# A nanobody against a RelE/ParE family toxin

The target is a type II toxin-antitoxin system RelE/ParE family toxin from Endozoicomonas, possibly a single domain of it: MIEWSSAALEQLEAHCEFIDNHVEGIASEDVVVEIVDTIASLERFPKMGRRIKNNIYKLTAVSSRYIIHYTIGNTVRIEGIYHYRQNRDRP

The starting binder is a nanobody (VHH): QVQLVESGGGLVQAGGSLRLSCAASGSISDRYILGWYRQAPGKQREVVATSFRADLPLYADSVKGRFTISRDNDKNTVDLQMNNLKPEDTADYYCRAMDRSGGGPSKTYWGQGTQVTVSS

Predicted complex (target, then binder):
Amino acid sequence: MIEWSSAALEQLEAHCEFIDNHVEGIASEDVVVEIVDTIASLERFPKMGRRIKNNIYKLTAVSSRYIIHYTIGNTVRIEGIYHYRQNRDRP
Amino acid sequence: QVQLVESGGGLVQAGGSLRLSCAASGSISDRYILGWYRQAPGKQREVVATSFRADLPLYADSVKGRFTISRDNDKNTVDLQMNNLKPEDTADYYCRAMDRSGGGPSKTYWGQGTQVTVSS
């Protein structure tokens, strides 16, 4: 089972808003579908991503343009969705 | 421009159900990202459920399995069915629409909110 933190869901919405406002020729819903499809693979293969530390993993999506941070416990929980150029020093 | 009006809030006992409805004044389509947010007293507003399109709902983990978002593009509505309500679901609930029309930058619209109180 895949769970989404509120933070990750809000980040996904923010990425859609950015794409729609600034990136011509790309439908944000296509990006969302590809991210969600990539995440769905984690139900069968939760360790397919790269371990960052402890139970925290990352997985890339959409030609490595997005980085999915997730944790593995009783379920897989999506903690964040980041664009590959995103500076993480400040939110 | 789209105006959003929420309805269906009220007082309900824990374990009960409520259905919130959000009516849009203008035409909406699958290009709209529609969502429900909530804000409890003293807390930040948080996303509850987002419909990126009719067949792509996502839910925050705190409500998954209990809440269902649905949209009807013909009626210009997005609803939130809330089942097995808990006192921690007490909040003001807001409808959000992000219009991704192709003629300009996307625009975000918020409703005025509807209060849900879940008594223990």

The site is mostly helical. The toxin presents hydrophobic Leu9, Leu12, Cys16 and Val32, bordered by acidic Glu13, Glu17, Asp20 and Glu29, with Trp4 on a neighbouring strand. The nanobody lays CDR2 over the hydrophobic patch and CDR3 along the acidic edge, while its framework meets the toxin's N-terminal end.

All structures and outcomes here are computed, and none is measured. Each variant is made from the best design so far and compared with it. Changes are always in the nanobody, and numbering is sequential along each chain, without an antibody scheme.

## The acidic edge and the hydrophobic patch

R100Q replaces a CDR3 arginine that lies against the toxin's Asp20 and Glu29 and forms a salt bridge with the latter. The change is expected to hurt. Gln100 still touches Asp20 and finds a hydrogen bond to the toxin's Ser28, but a neutral amide is probably a poor substitute for a positive charge among these carboxylates.

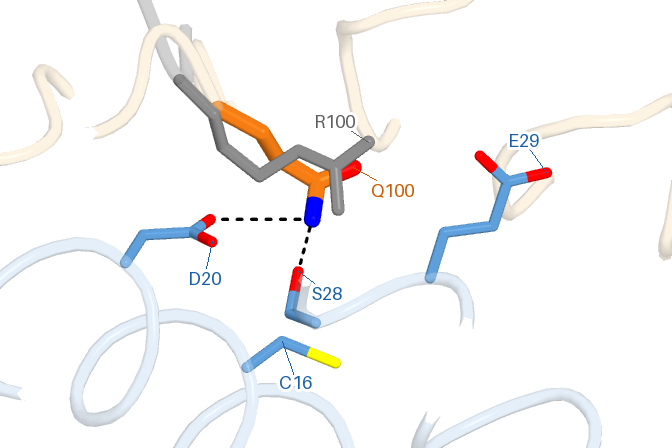
R100Q near the toxin's Asp20, Ser28 and Glu29, with the old side chain gray, the new one orange and target residues blue. Each close-up shows one of several predicted models, with close polar atoms joined by dashes; some don't hold up in repeat predictions, and the text doesn't count them.

The next variant combines F52I, P57I, M98A and D99Q. Phe52 sits among the toxin's Leu9, Leu12, Glu13, Cys16 and Val32, and Met98 rests on its Cys16 and Glu17; Pro57 and Asp99 have no lasting contact. Together they are expected to hurt badly, and the complex can no longer be placed with confidence. Losing the central aromatic ring is a plausible cause, though nothing isolates it.

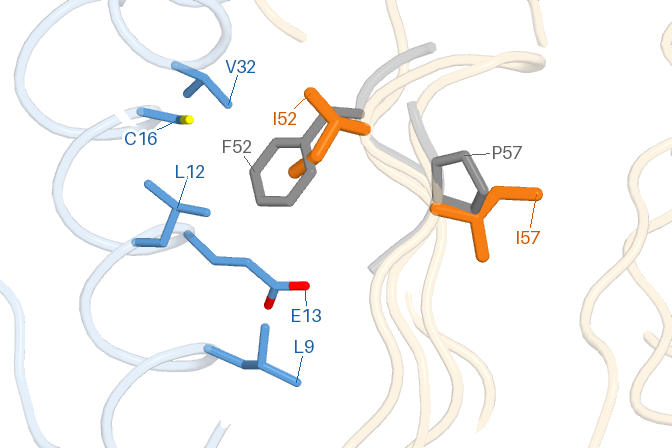
F52I and P57I, with the toxin's Leu9, Leu12, Glu13, Cys16 and Val32.

M98Q, G104Y and T108I all fall in CDR3. Met98 covers the toxin's Cys16 and Glu17, Gly104 has no stable partner, and Thr108 only grazes Glu17. This set is expected to help, and it becomes the best design so far. Gln98 hydrogen bonds to the backbone of the toxin's Glu13, both it and Ile108 pack against Glu17, and Tyr104 makes no firm contact. The new bond and packing may outweigh the salt bridge that the nanobody's Arg96 loses with Glu17, but the credit belongs to the set.

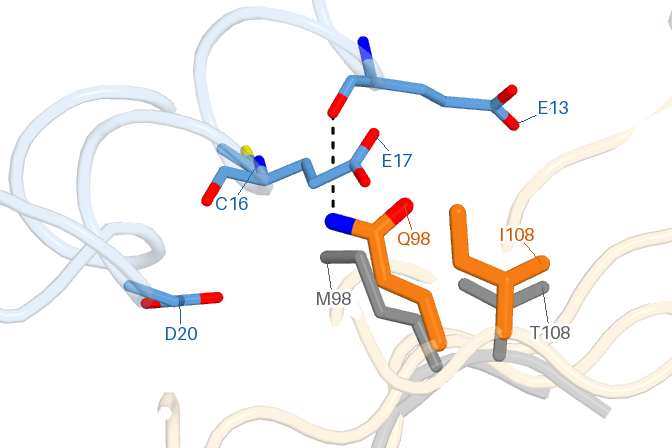
M98Q and T108I beside the toxin's Glu13, Cys16, Glu17 and Asp20.

## CDR2 and its neighbours

F52L, R53Q and L58K act on CDR2, where Phe52 covers the hydrophobic patch, Arg53 brushes the toxin's Glu29 and Val33, and Leu58 lies on its Trp4 and Leu9. The combination is expected to hurt, and the nanobody docks differently. Leu52 keeps only the toxin's Leu12 and Glu13, Gln53 meets Leu9, and Lys58 ends up by Cys16 and Glu17, paired with Asp20. A smaller side chain at 52 and a charge at 58 may both suit the original hydrophobic seat poorly.

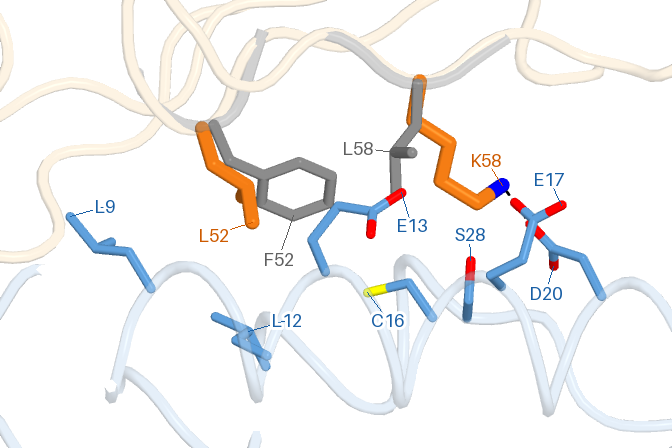
F52L and L58K, with the old binder laid onto the new pose, near the toxin's Leu9, Leu12, Glu13, Cys16, Glu17 and Asp20.

A54S adds a hydroxyl to a CDR2 alanine that has no consistent contact with the toxin. It is expected to help, and Ser54 is carried forward. The serine makes no consistent contact here either, so the contacts leave the gain unexplained.

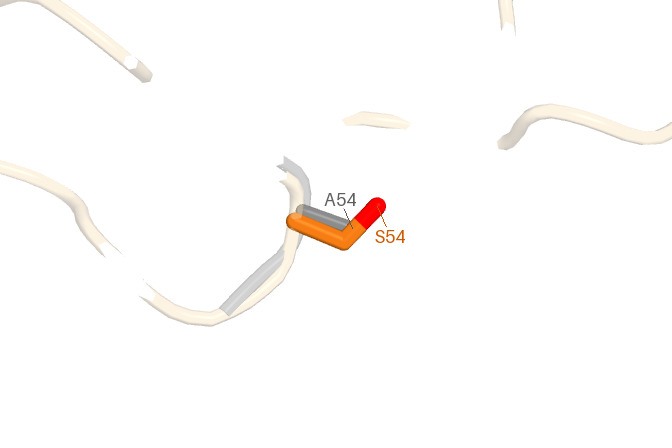
A54S, with no target residue close enough to be drawn.

S29N, R53K and G103N touch one position in each CDR. Ser29 has no regular partner, Arg53 skims the toxin's Glu29 and Val33, and Gly103 skims its Asp20 and Asn21. The variant is expected to hurt considerably. Lys53 does form a salt bridge with Glu29, while neither asparagine engages. In CDR3, Ser106 gains a backbone hydrogen bond to Asn21 but loses its bond to Glu17, and Gln98 lets go of the Glu13 backbone. A new salt bridge evidently does not guarantee a better prediction.

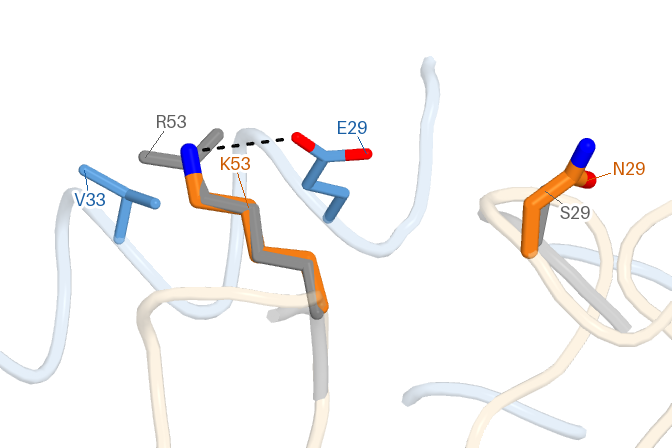
R53K and S29N, with the toxin's Glu29 and Val33.

## Around the toxin's Glu13 and Glu29

Y59G, R96L and G102R come together. Tyr59 lightly touches the toxin's Trp4 and Leu9, Arg96 makes a salt bridge with its Glu13, and Gly102 lightly touches Asp20 and Asn21. These changes are expected to hurt severely, and no reliable pose emerges. Leucine cannot pair with Glu13, which may be the trouble, although moving a glycine into one loop and out of another could also matter.

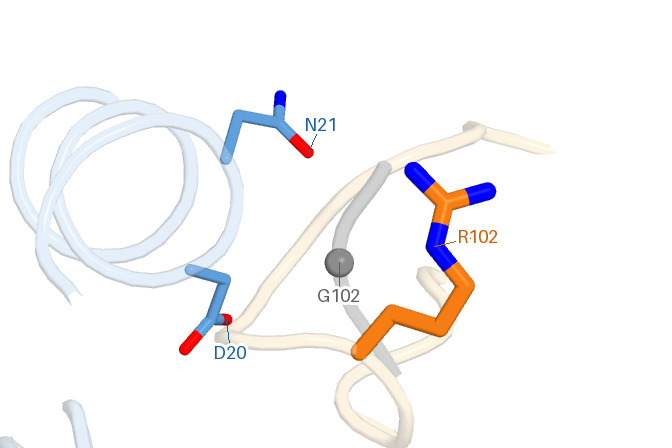
G102R near the toxin's Asp20 and Asn21, with the variant laid onto the earlier design's pose.

R53K now appears alone, replacing the arginine at the fringe of the toxin's Glu29 and Val33. In this background it is expected to hurt a great deal. Lys53 packs against Glu29 without a salt bridge. Elsewhere the nanobody's Tyr37 comes off the toxin's Glu10 and Gln98 loses the Glu13 backbone, while Ser106 gains a backbone bond to Asn21. The interface may shift subtly, but these contacts hardly explain so large a cost.

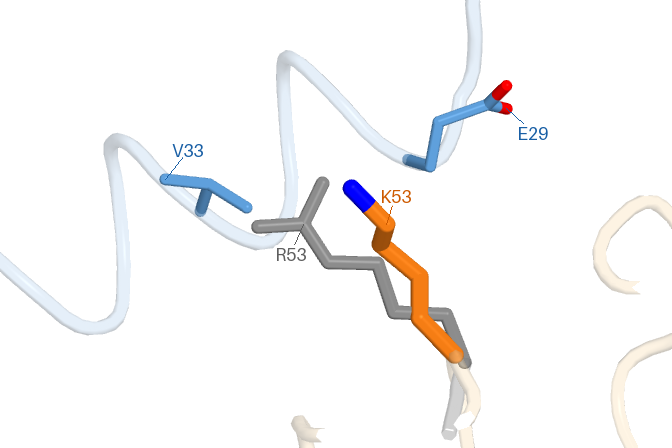
R53K beside the toxin's Glu29 and Val33.

R96P exchanges the arginine paired with the toxin's Glu13 for proline. This is expected to hurt greatly. Pro96 holds nothing on the toxin, the nanobody's Tyr37 loses its packing on Glu10 and Glu13, and Gln98 loses its backbone bond, although Arg100 gains a salt bridge with Asp20. Arg96 probably anchors the polar network around Glu13, and proline may also distort the base of CDR3.

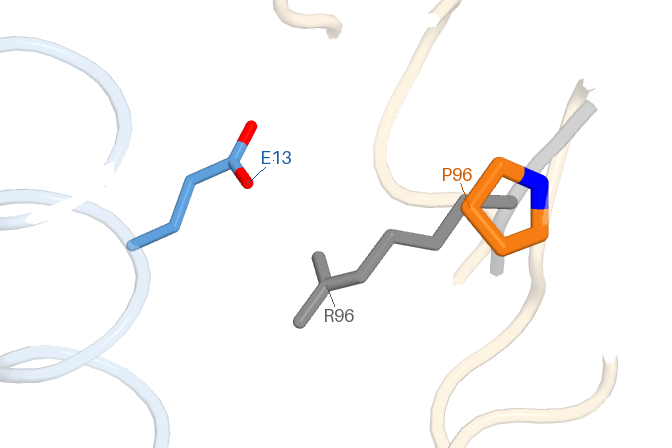
R96P next to the toxin's Glu13.

## CDR3 along the toxin's Glu17, Asp20 and Asn21

S106V removes a hydroxyl that hydrogen bonds to the toxin's Glu17 and Asn21. It is expected to make little difference and is not kept. Val106 packs against Asp20 and Asn21 and makes a backbone hydrogen bond to Asn21. The nanobody's Gln98 switches from the Glu13 backbone to Asp20, Arg100 pairs with Asp20, and Leu56 picks up the toxin's Val33. Gains and losses seem to balance.

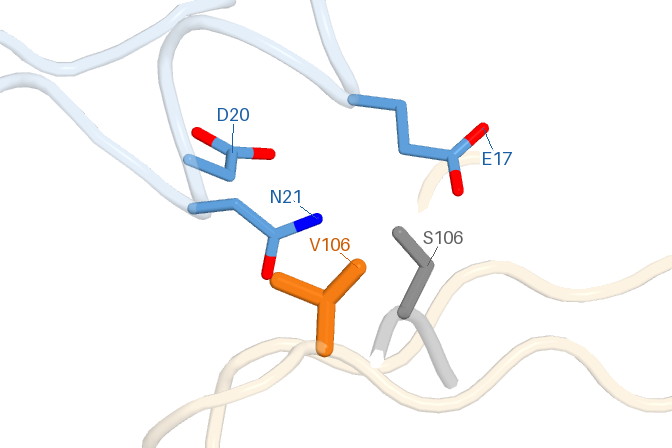
S106V with the toxin's Glu17, Asp20 and Asn21.

G103V, Y104F and S106E alter the same stretch. In the best design so far, Gly103 is just within reach of the toxin's Asp20 and Asn21, Tyr104 rests on its His22, and Ser106 bonds to Glu17 and Asn21. Together they are expected to hurt heavily. None of the new residues holds a contact, though the nanobody's Lys107 settles on Asn21. Glu106 may be repelled by Glu17 and Asp20, and Val103 may restrict the loop.

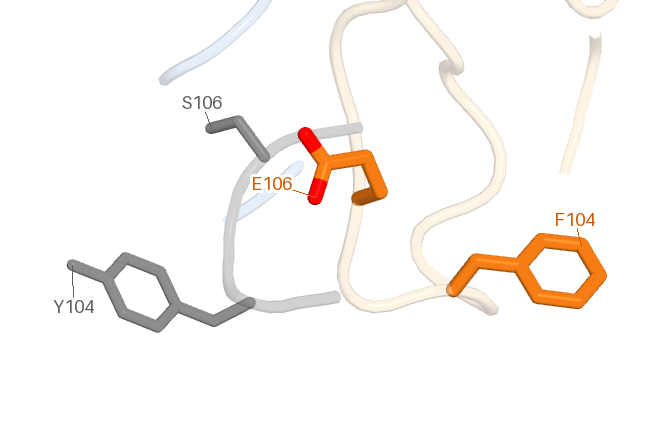
S106E and Y104F, with the old binder laid onto the new pose and no target residue close enough to be drawn.

D99V replaces an aspartate with no persistent contact. The expected effect is negligible, so Asp99 stays. Val99 does not engage the toxin either, which probably explains the tolerance, despite some reshuffled hydrogen bonds at the nanobody's Gln98 and Ser106.

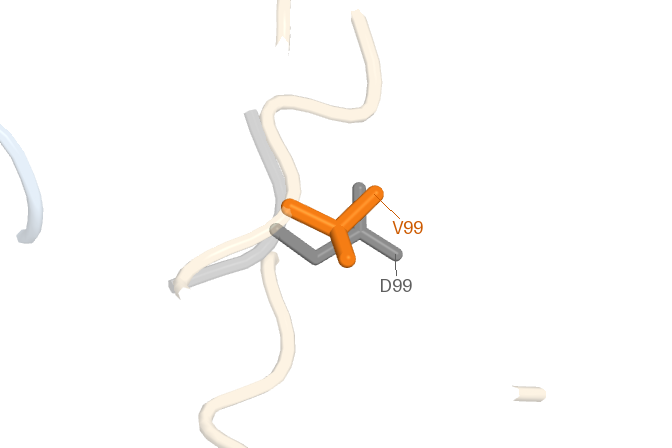
D99V, with no target residue near enough to be drawn.

L58M, R96Y, G102R and S106T span the interface. Leu58 lies on the toxin's Trp4, Leu9 and Val36, Arg96 pairs with its Glu13, Gly102 grazes Asp20 and Asn21, and Ser106 bonds to Glu17 and Asn21. The set is expected to hurt badly and gives no trustworthy pose. Losing Arg96 is the leading suspect, as in the other variants that replace it, but the remaining changes cannot be cleared.

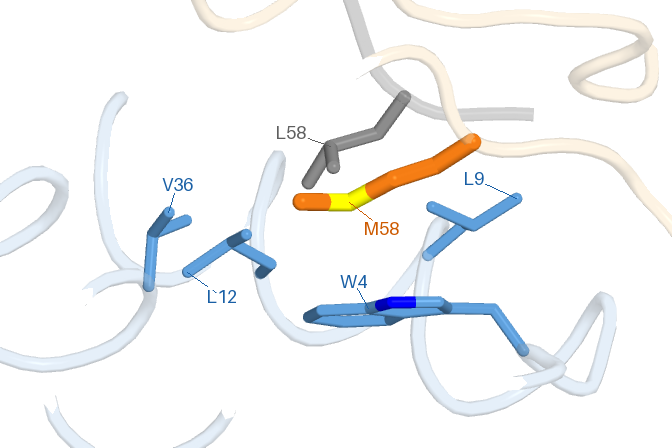
L58M among the toxin's Trp4, Leu9, Leu12 and Val36.

D99S puts a small polar residue in place of the unengaged Asp99. It is expected to leave binding about the same and is not adopted. Ser99 only brushes the toxin's Asp20, and the nanobody's Ser106 trades its Glu17 bond for a backbone bond to Asn21. Position 99 seems to contribute little.

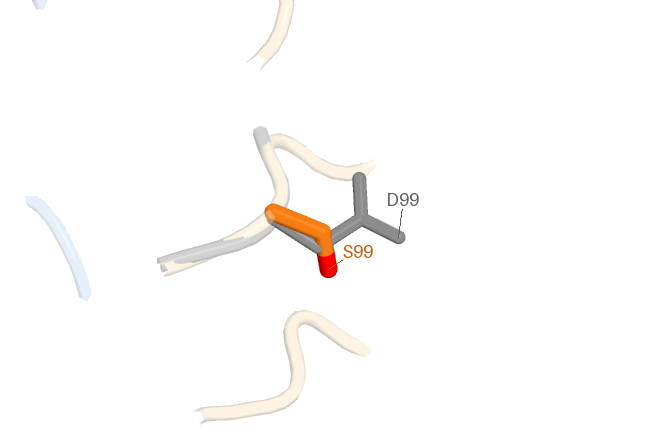
D99S, with no target residue close enough to be shown.

R100Y sets an aromatic ring where arginine lies on the toxin's Asp20 and pairs with its Glu29. It is expected to hurt sharply, leaving the pose uncertain. Like glutamine, tyrosine removes the positive charge, and its rigid bulk may be harder still to accommodate.

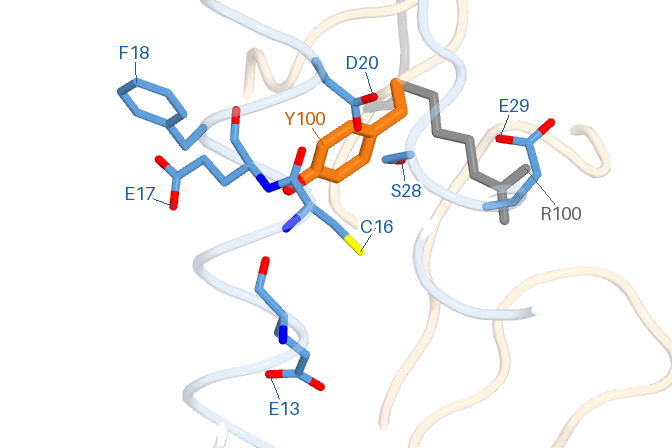
R100Y near the toxin's Glu13, Cys16, Glu17, Asp20, Ser28 and Glu29, with the variant laid onto the earlier design's pose.

Another variant brings together Y32P, R53K, Y104G and S106V. Tyr32 has no lasting contact, Arg53 skims the toxin's Glu29 and Val33, Tyr104 rests on its His22, and Ser106 bonds to Glu17 and Asn21. The combination is expected to help and becomes the best design so far. Lys53 now forms a salt bridge with the toxin's Asp20, hydrogen bonds to Ser28 and packs against Glu29. Val106 covers Glu17, Asp20 and Asn21, with a backbone bond to Asn21, while Pro32 and Gly104 stay unengaged. The nanobody's Arg100 gives up its Glu29 salt bridge and bonds to the Asp20 backbone.

Alone, R53K is predicted to be costly and S106V neutral, so the gain appears to depend on context. Pro32 or the restored Gly104 may let the loops settle differently, but neither is isolated.

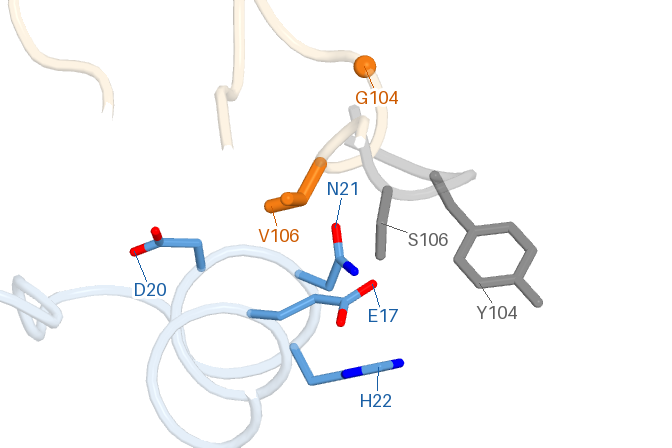
S106V and Y104G with the toxin's Glu17, Asp20, Asn21 and His22.

## What the toxin wants from a binder

That variant is the best overall. It carries Y32P, R53K, A54S, M98Q, S106V and T108I, has a confidently modelled interface, and is expected to bind far better than the start.

Its sequence is: QVQLVESGGGLVQAGGSLRLSCAASGSISDRPILGWYRQAPGKQREVVATSFKSDLPLYADSVKGRFTISRDNDKNTVDLQMNNLKPEDTADYYCRAQDRSGGGPVKIYWGQGTQVTVSS

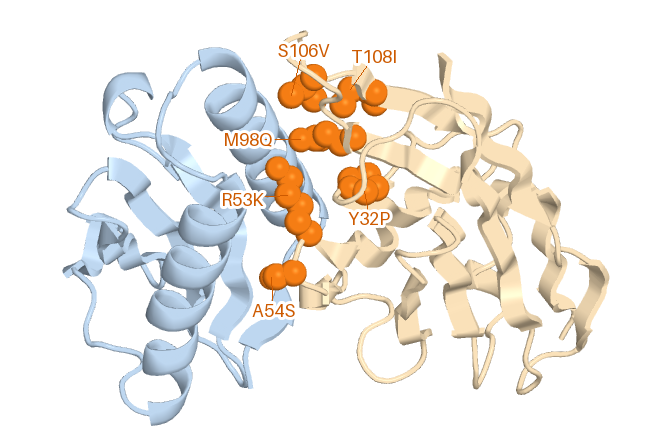
The whole final complex, with the target pale blue, the binder pale orange and side chains that differ from the start as orange spheres.

The predictions favor a hydrophobic core bordered by positive charge. In the nanobody, Phe52 covers the patch around the toxin's Leu9, Leu12 and Val32, and Leu58 covers its Trp4, although both are only ever replaced alongside other residues. The nanobody's Tyr37 and Thr50 hydrogen bond to Glu13, while its Val47, Asp61 and Lys64 hold the toxin's N-terminal end; these positions are untested.

Along the acidic edge, the predictions favor arginine at nanobody positions 96 and 100, with Arg96 paired to the toxin's Glu13. They also favor serine at 54, which hydrogen bonds to the toxin's Glu29 in the final model, and Gln98 with Ile108 as part of a set. Position 106 takes serine or valine, and 99 tolerates valine or serine. Lysine at 53 is favored only in the combination where it reaches the toxin's Asp20.

The things to avoid are removing either CDR3 arginine and, on less direct evidence, shrinking Phe52, putting a charge at 58, placing an acid at 106, or adding side chains at Gly102 and Gly103.